# Designing a minibinder for a bacterial TGS domain-containing protein

Target sequence: MVHIRFEGRSVDVPKTQLGIAAGMNDVAVKERVARHLDVNSDRLSAYVIDRRPSGDLIIRPEAVYG

Starting binder sequence: SEARRRLRRIYELLRRHGLEREAKELMRQIYEEGIEEEPELMELAEKIEKQGERGVTPKQARAHLDALFAQVYIDKKERAAQ

Predicted structure:
Amino acid sequence: MVHIRFEGRSVDVPKTQLGIAAGMNDVAVKERVARHLDVNSDRLSAYVIDRRPSGDLIIRPEAVYG
Amino acid sequence: SEARRRLRRIYELLRRHGLEREAKELMRQIYEEGIEEEPELMELAEKIEKQGERGVTPKQARAHLDALFAQVYIDKKERAAQ
């Protein structure tokens, strides 16, 4: 599952729905997430891909981002 | 407790930025799941509280909300998997 927390929006979607495969780097993942959100990928420049032991991906801001 | 006082300050910060509905839901999940003492959640809350002392823009307040909901989800799911 991919869990997106973006600008007050909470979206949870399967990896397969976004075309996200094992080993995909953060840039490629952000591009898929940005496409799903219908935003330019630079809107995610302050976001991180938090990769959980379960295999889940959490897209969230870095907490110290100003 | 210290954790609850810190969470009340976070709630007030979010409420002042027009995010009261979201802040209420955040607190509901934290207390219902019993995660108010989780180390990672408290570390995040402390960072947000310290940033709040210098003033927070509306965009920053939404980012803090996003980060808090993400951490709550992580703590909830990882505890359920144990």

All structures and outcomes here are predicted by computer, and none has been tested in an experiment.

## L to F at position 44 and A to E at position 70

Binder L44, in helix 3, rests on target A63, and binder A70, in helix 4, on target R60. What do larger side chains do here?

Prediction: The mutant is a poorer predicted binder than the starting design, which remains the baseline. It has no reliable pose on the target. Either substitution may crowd the interface, even though glutamate could in principle pair with R60.

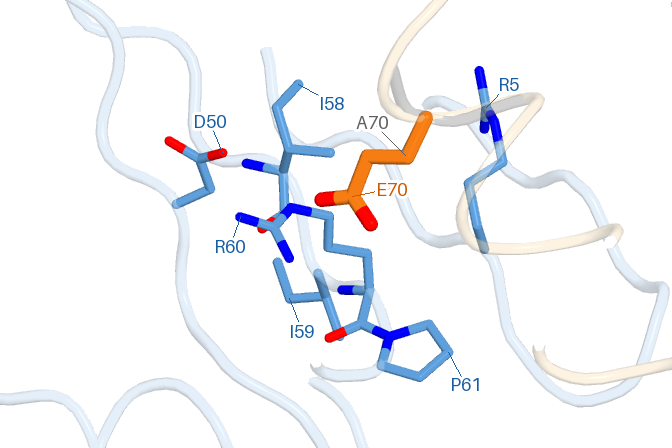
A to E at position 70, overlaid on the earlier pose near target R5, I58 and R60, with the old side chain gray, the new one orange and target residues blue. Each close-up shows one of several predicted models, with close polar atoms joined by dashes; the text counts only contacts that most of the models share.

## A to D at position 63 and E to Y at position 78

Binder A63 touches target P61, while binder E78 forms a salt bridge with target R52. What happens when one position gains a charge and the other loses one?

Prediction: Predicted affinity rises sharply, and this mutant becomes the baseline. Binder D63 still touches P61, while Y78 finds no lasting partner. Binder D66 gains a salt bridge to target R5, binder H64 meets target A63, and binder R62 approaches the like-charged R5. Binder D66 loses contact with target F6, and binder Y73 its hydrogen bond to target H3. The new bridge may explain the gain, but neither substitution can be credited alone.

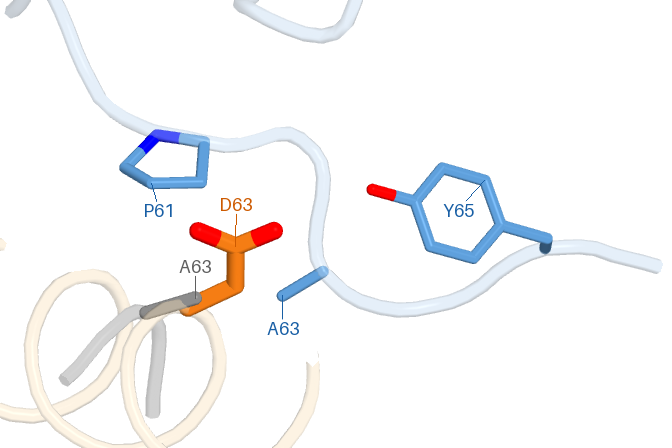
A to D at position 63, near target P61, A63 and Y65.

## A to S at position 70 and I to K at position 74

Binder A70 lies against target R60, and binder I74 against target R52 and I58. How does this patch respond to polar side chains?

Prediction: The pair is expected to reduce affinity greatly. No dependable pose emerges. Lysine would put a positive charge beside R52 and weaken nonpolar packing, though serine may also contribute.

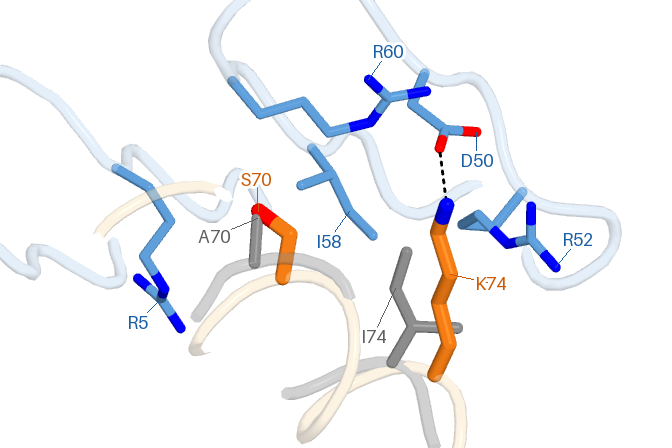
I to K at position 74 and A to S at position 70, near target R52, I58 and R60.

## Y to H at position 73

Binder Y73 packs against target H3 and I58. Can a different ring do the same job?

Prediction: Predicted affinity is much lower, and the binder's placement becomes uncertain. The smaller, more polar histidine probably covers I58 less well.

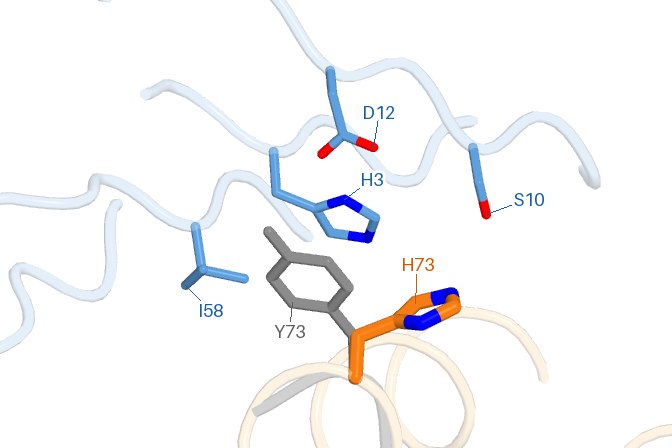
Y to H at position 73, overlaid on the earlier pose near target H3, D12 and I58.

## D to P at position 63 and F to V at position 69

Binder D63 contacts target P61, and binder F69 leans on target R5. What do proline and valine bring?

Prediction: This is a far poorer predicted binder. The model cannot place it with confidence. Both residues tend to disfavor helices, and valine lacks a ring to lay against arginine, so either could be responsible.

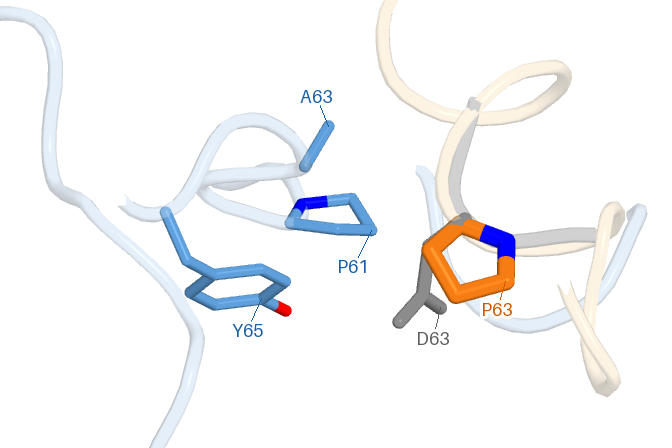
D to P at position 63, overlaid on the earlier pose near target P61, A63 and Y65.

## D to P at position 63

What if binder D63, beside target P61, becomes proline while binder F69 stays?

Prediction: Predicted affinity falls steeply. The pose is again unreliable, so proline alone is enough for a large loss. It removes both a charge and a backbone hydrogen-bond donor, and may distort helix 4.

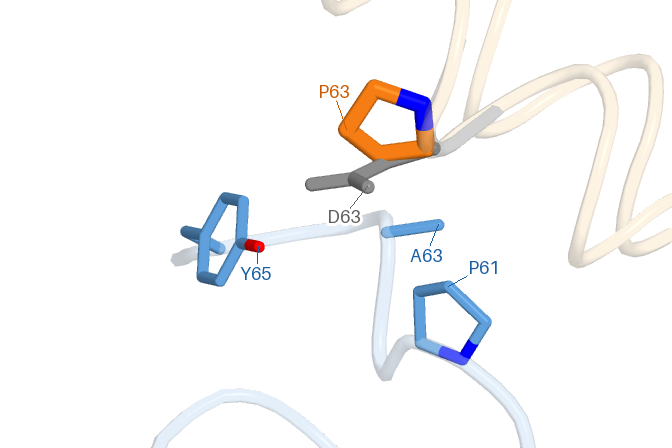
D to P at position 63, superimposed on the earlier pose beside target P61, A63 and Y65.

## A to E at position 67 and I to W at position 74

Binder A67 only grazes target R60, P61 and A63, while binder I74 sits on target R52 and I58. How does added bulk fare?

Prediction: The mutant is expected to reduce affinity substantially. It finds no convincing pose. Either larger side chain might keep helix 4 from lying close to the target.

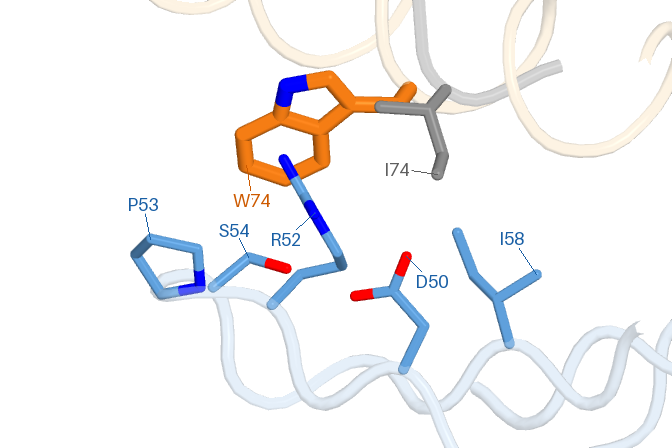
I to W at position 74, near target D50, R52 and I58.

## R to T at position 62

Binder R62 packs on target E7 but lies near the positive target R5. What follows from removing its charge?

Prediction: Predicted affinity drops markedly. Binder T62 still touches E7, and binder Y73 regains its hydrogen bond to target H3, so the contacts do not explain the loss. Arginine's attraction to E7 may outweigh its repulsion from R5.

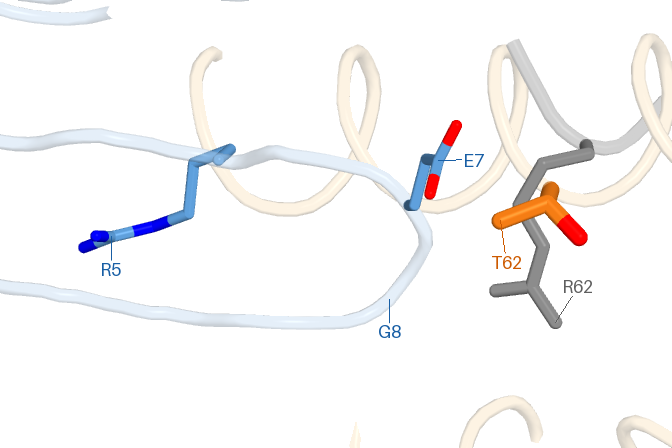
R to T at position 62, near target R5, E7 and G8.

## K to I at position 47 and R to H at position 62

Binder K47 rests on target V64, and binder R62 lies by target E7 and R5. What is the effect of replacing both basic residues?

Prediction: The result is a much poorer predicted binder. Its position on the target is unresolved. Histidine, like threonine, lacks arginine's reach and steady charge, but the isoleucine may matter too.

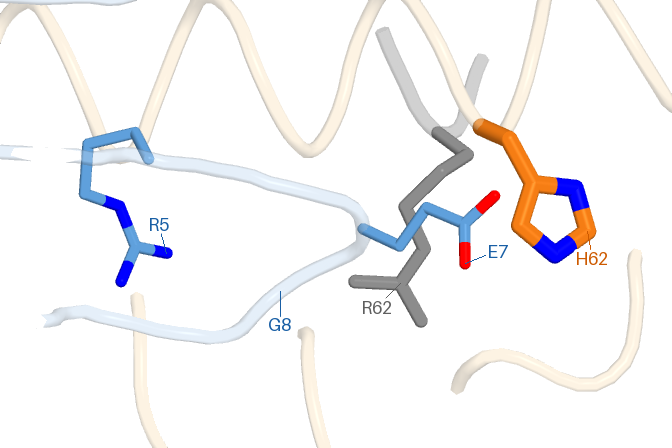
R to H at position 62, near target R5, E7 and G8.

## K to E at position 47 and F to L at position 69

Binder K47 contacts target V64, and binder F69 target R5. How do a charge reversal and an aliphatic side chain combine?

Prediction: Predicted affinity is far lower. The binder shifts, with E47 just brushing target R60 and A63 and L69 holding no stable contact. Binder E40 and A67 now pack on target P53 and R60, respectively, but binder R62 leaves target E7 and R5, and binder D66 loses its bridge to R5. Losing this hold around R5 plausibly outweighs the new packing.

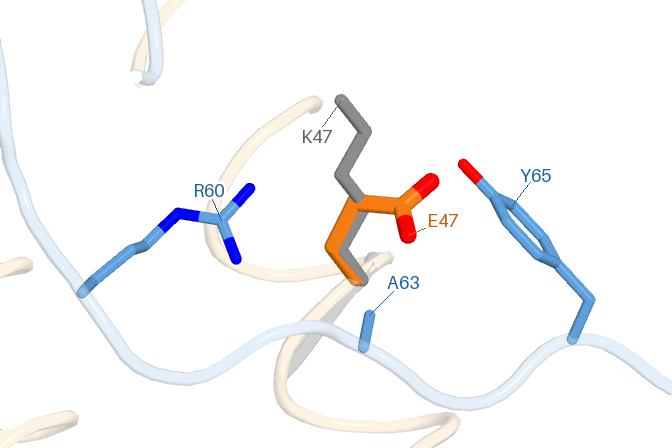
K to E at position 47, with the old binder overlaid on the new pose, near target R60, A63 and Y65.

## I to M at position 74

Binder I74 nestles against target R52 and I58. Is another nonpolar residue equivalent?

Prediction: Methionine is expected to reduce affinity considerably. It touches the same residues, so the contacts offer no explanation. Isoleucine's compact, branched shape may fit best, consistent with the lysine and tryptophan mutants.

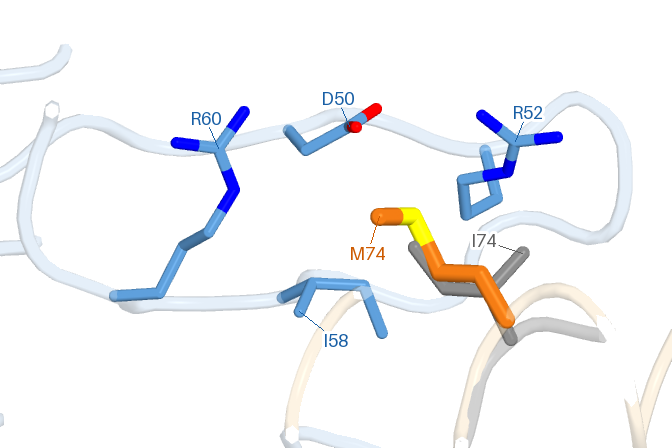
I to M at position 74, near target R52, I58 and R60.

## K to Y at position 77

Binder K77 forms a salt bridge with target D56. What does an aromatic ring do in its place?

Prediction: Predicted affinity falls a long way. No trustworthy pose remains. Tyrosine cannot make the salt bridge, which may help secure this end of helix 4.

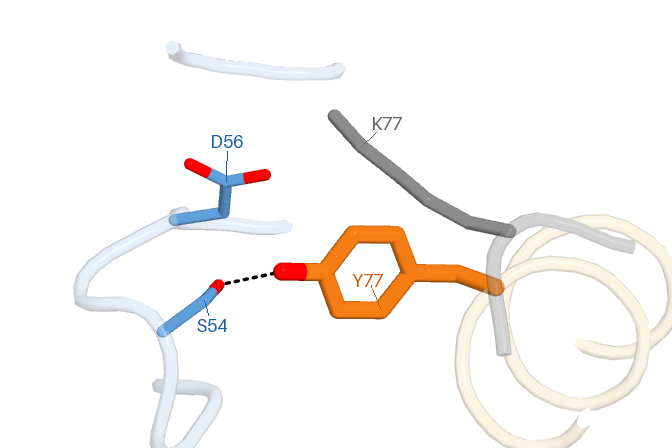
K to Y at position 77, near target S54 and D56.

## D to L at position 63 and K to R at position 77

Binder D63 touches target P61, and binder K77 pairs with target D56. How do leucine and another positive residue compare?

Prediction: This mutant is a far poorer predicted binder. Its docking is uncertain. Arginine keeps the charge, which casts suspicion on leucine, but position 77 could also need lysine's particular shape.

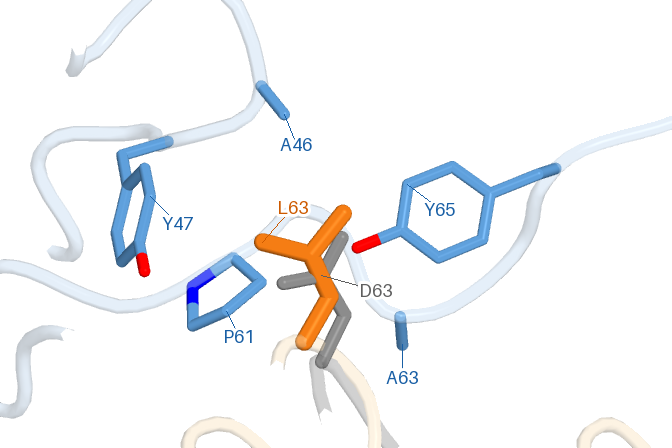
D to L at position 63, near target Y47, P61, A63 and Y65.

## F to L at position 69

Binder F69 packs against target R5. What does leucine do as the only substitution?

Prediction: Predicted affinity is much lower. The model settles on no firm pose. Together with the other leucine and valine mutants, this suggests that R5 favors a flat aromatic partner.

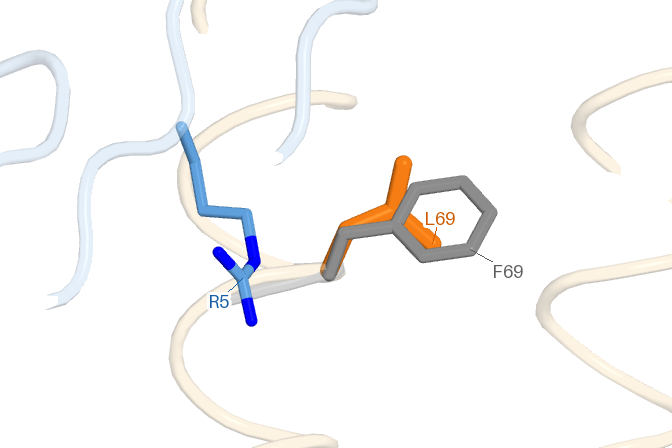
F to L at position 69, beside target R5.

## H to M at position 64

Binder H64 packs on target A63 and hydrogen-bonds to its backbone. How does a flexible, nonpolar side chain fare here?

Prediction: Methionine is expected to enhance affinity, and the mutant becomes the baseline. Binder M64 packs on target A63 and Y65, and this wider packing may outweigh the lost hydrogen bond. Binder Y78 also gains contact with target D56, and binder E40 nears the like-charged target D50.

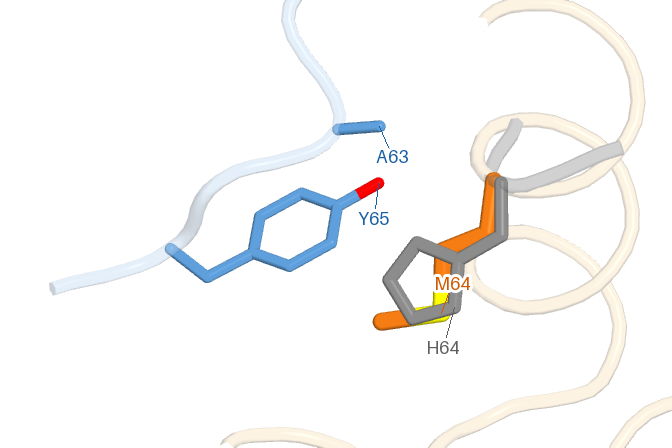
H to M at position 64, near target A63 and Y65.

## I to V at position 48 and Y to E at position 78

Binder I48 skims target A63. Binder Y78 now packs on target R52 and D56 and hydrogen-bonds to D56. What comes of trimming one and returning the other to glutamate?

Prediction: Predicted affinity is higher, and both substitutions are kept. Binder E78 restores the salt bridge to R52, V48 has no persistent target contact, and binder Q51 loses a hydrogen bond to the backbone of target Y65. The bridge is a plausible cause, though valine's share is unknown.

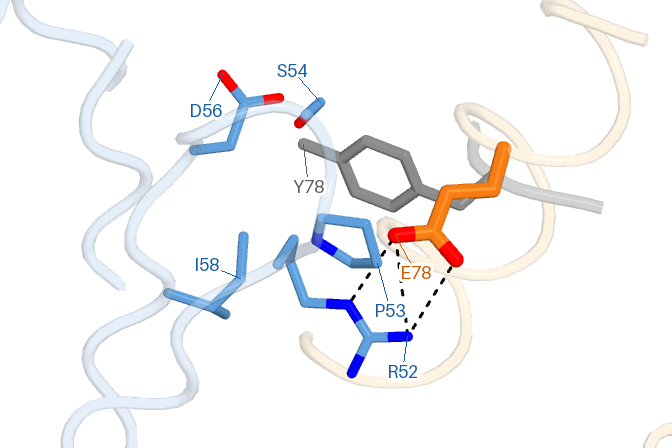
Y to E at position 78, near target R52, D56 and I58.

## What this target wants from a binder

This last mutant is the best overall, a far better predicted binder than the start, with a confidently modelled interface. It retains I to V at position 48, A to D at position 63 and H to M at position 64.

Final binder sequence: SEARRRLRRIYELLRRHGLEREAKELMRQIYEEGIEEEPELMELAEKVEKQGERGVTPKQARDMLDALFAQVYIDKKERAAQ

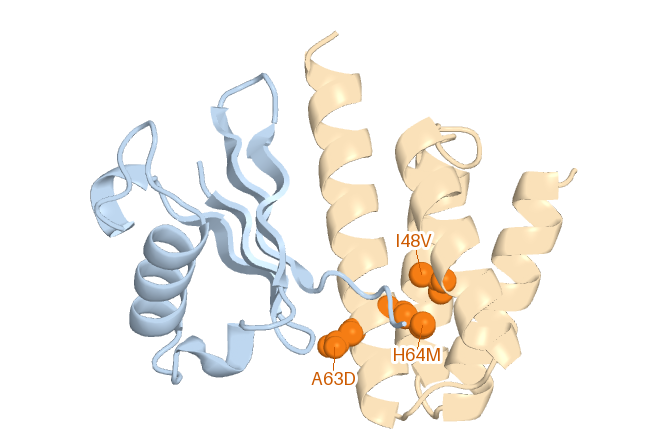
The final complex, with the target pale blue, the binder pale orange and side chains that differ from the start as orange spheres.

The predictions favor an interface carried by helix 4. At its center are aromatic binder residues, F69 on target R5 and Y73 on target H3 and I58, with a hydrogen bond to target D12. Beside them, small binder A70 meets target R60, and branched binder I74 fits target R52 and I58.

Complementary charges surround this packing. Binder D66 bridges to target R5 and hydrogen-bonds to the backbone of target E7 and G8. Binder R62 lies on target E7, binder K77 pairs with target D56, and binder E40 and E78 pair with target R52. Near the target's final loop, the favored binder has aspartate at 63, methionine at 64 and lysine at 47.

The predictions argue against proline at binder position 63, leucine at 69, histidine at 73, threonine at 62, tyrosine at 77 and even methionine at 74. Larger residues at 44, 67 and 70 also look risky, though they appear only in paired substitutions.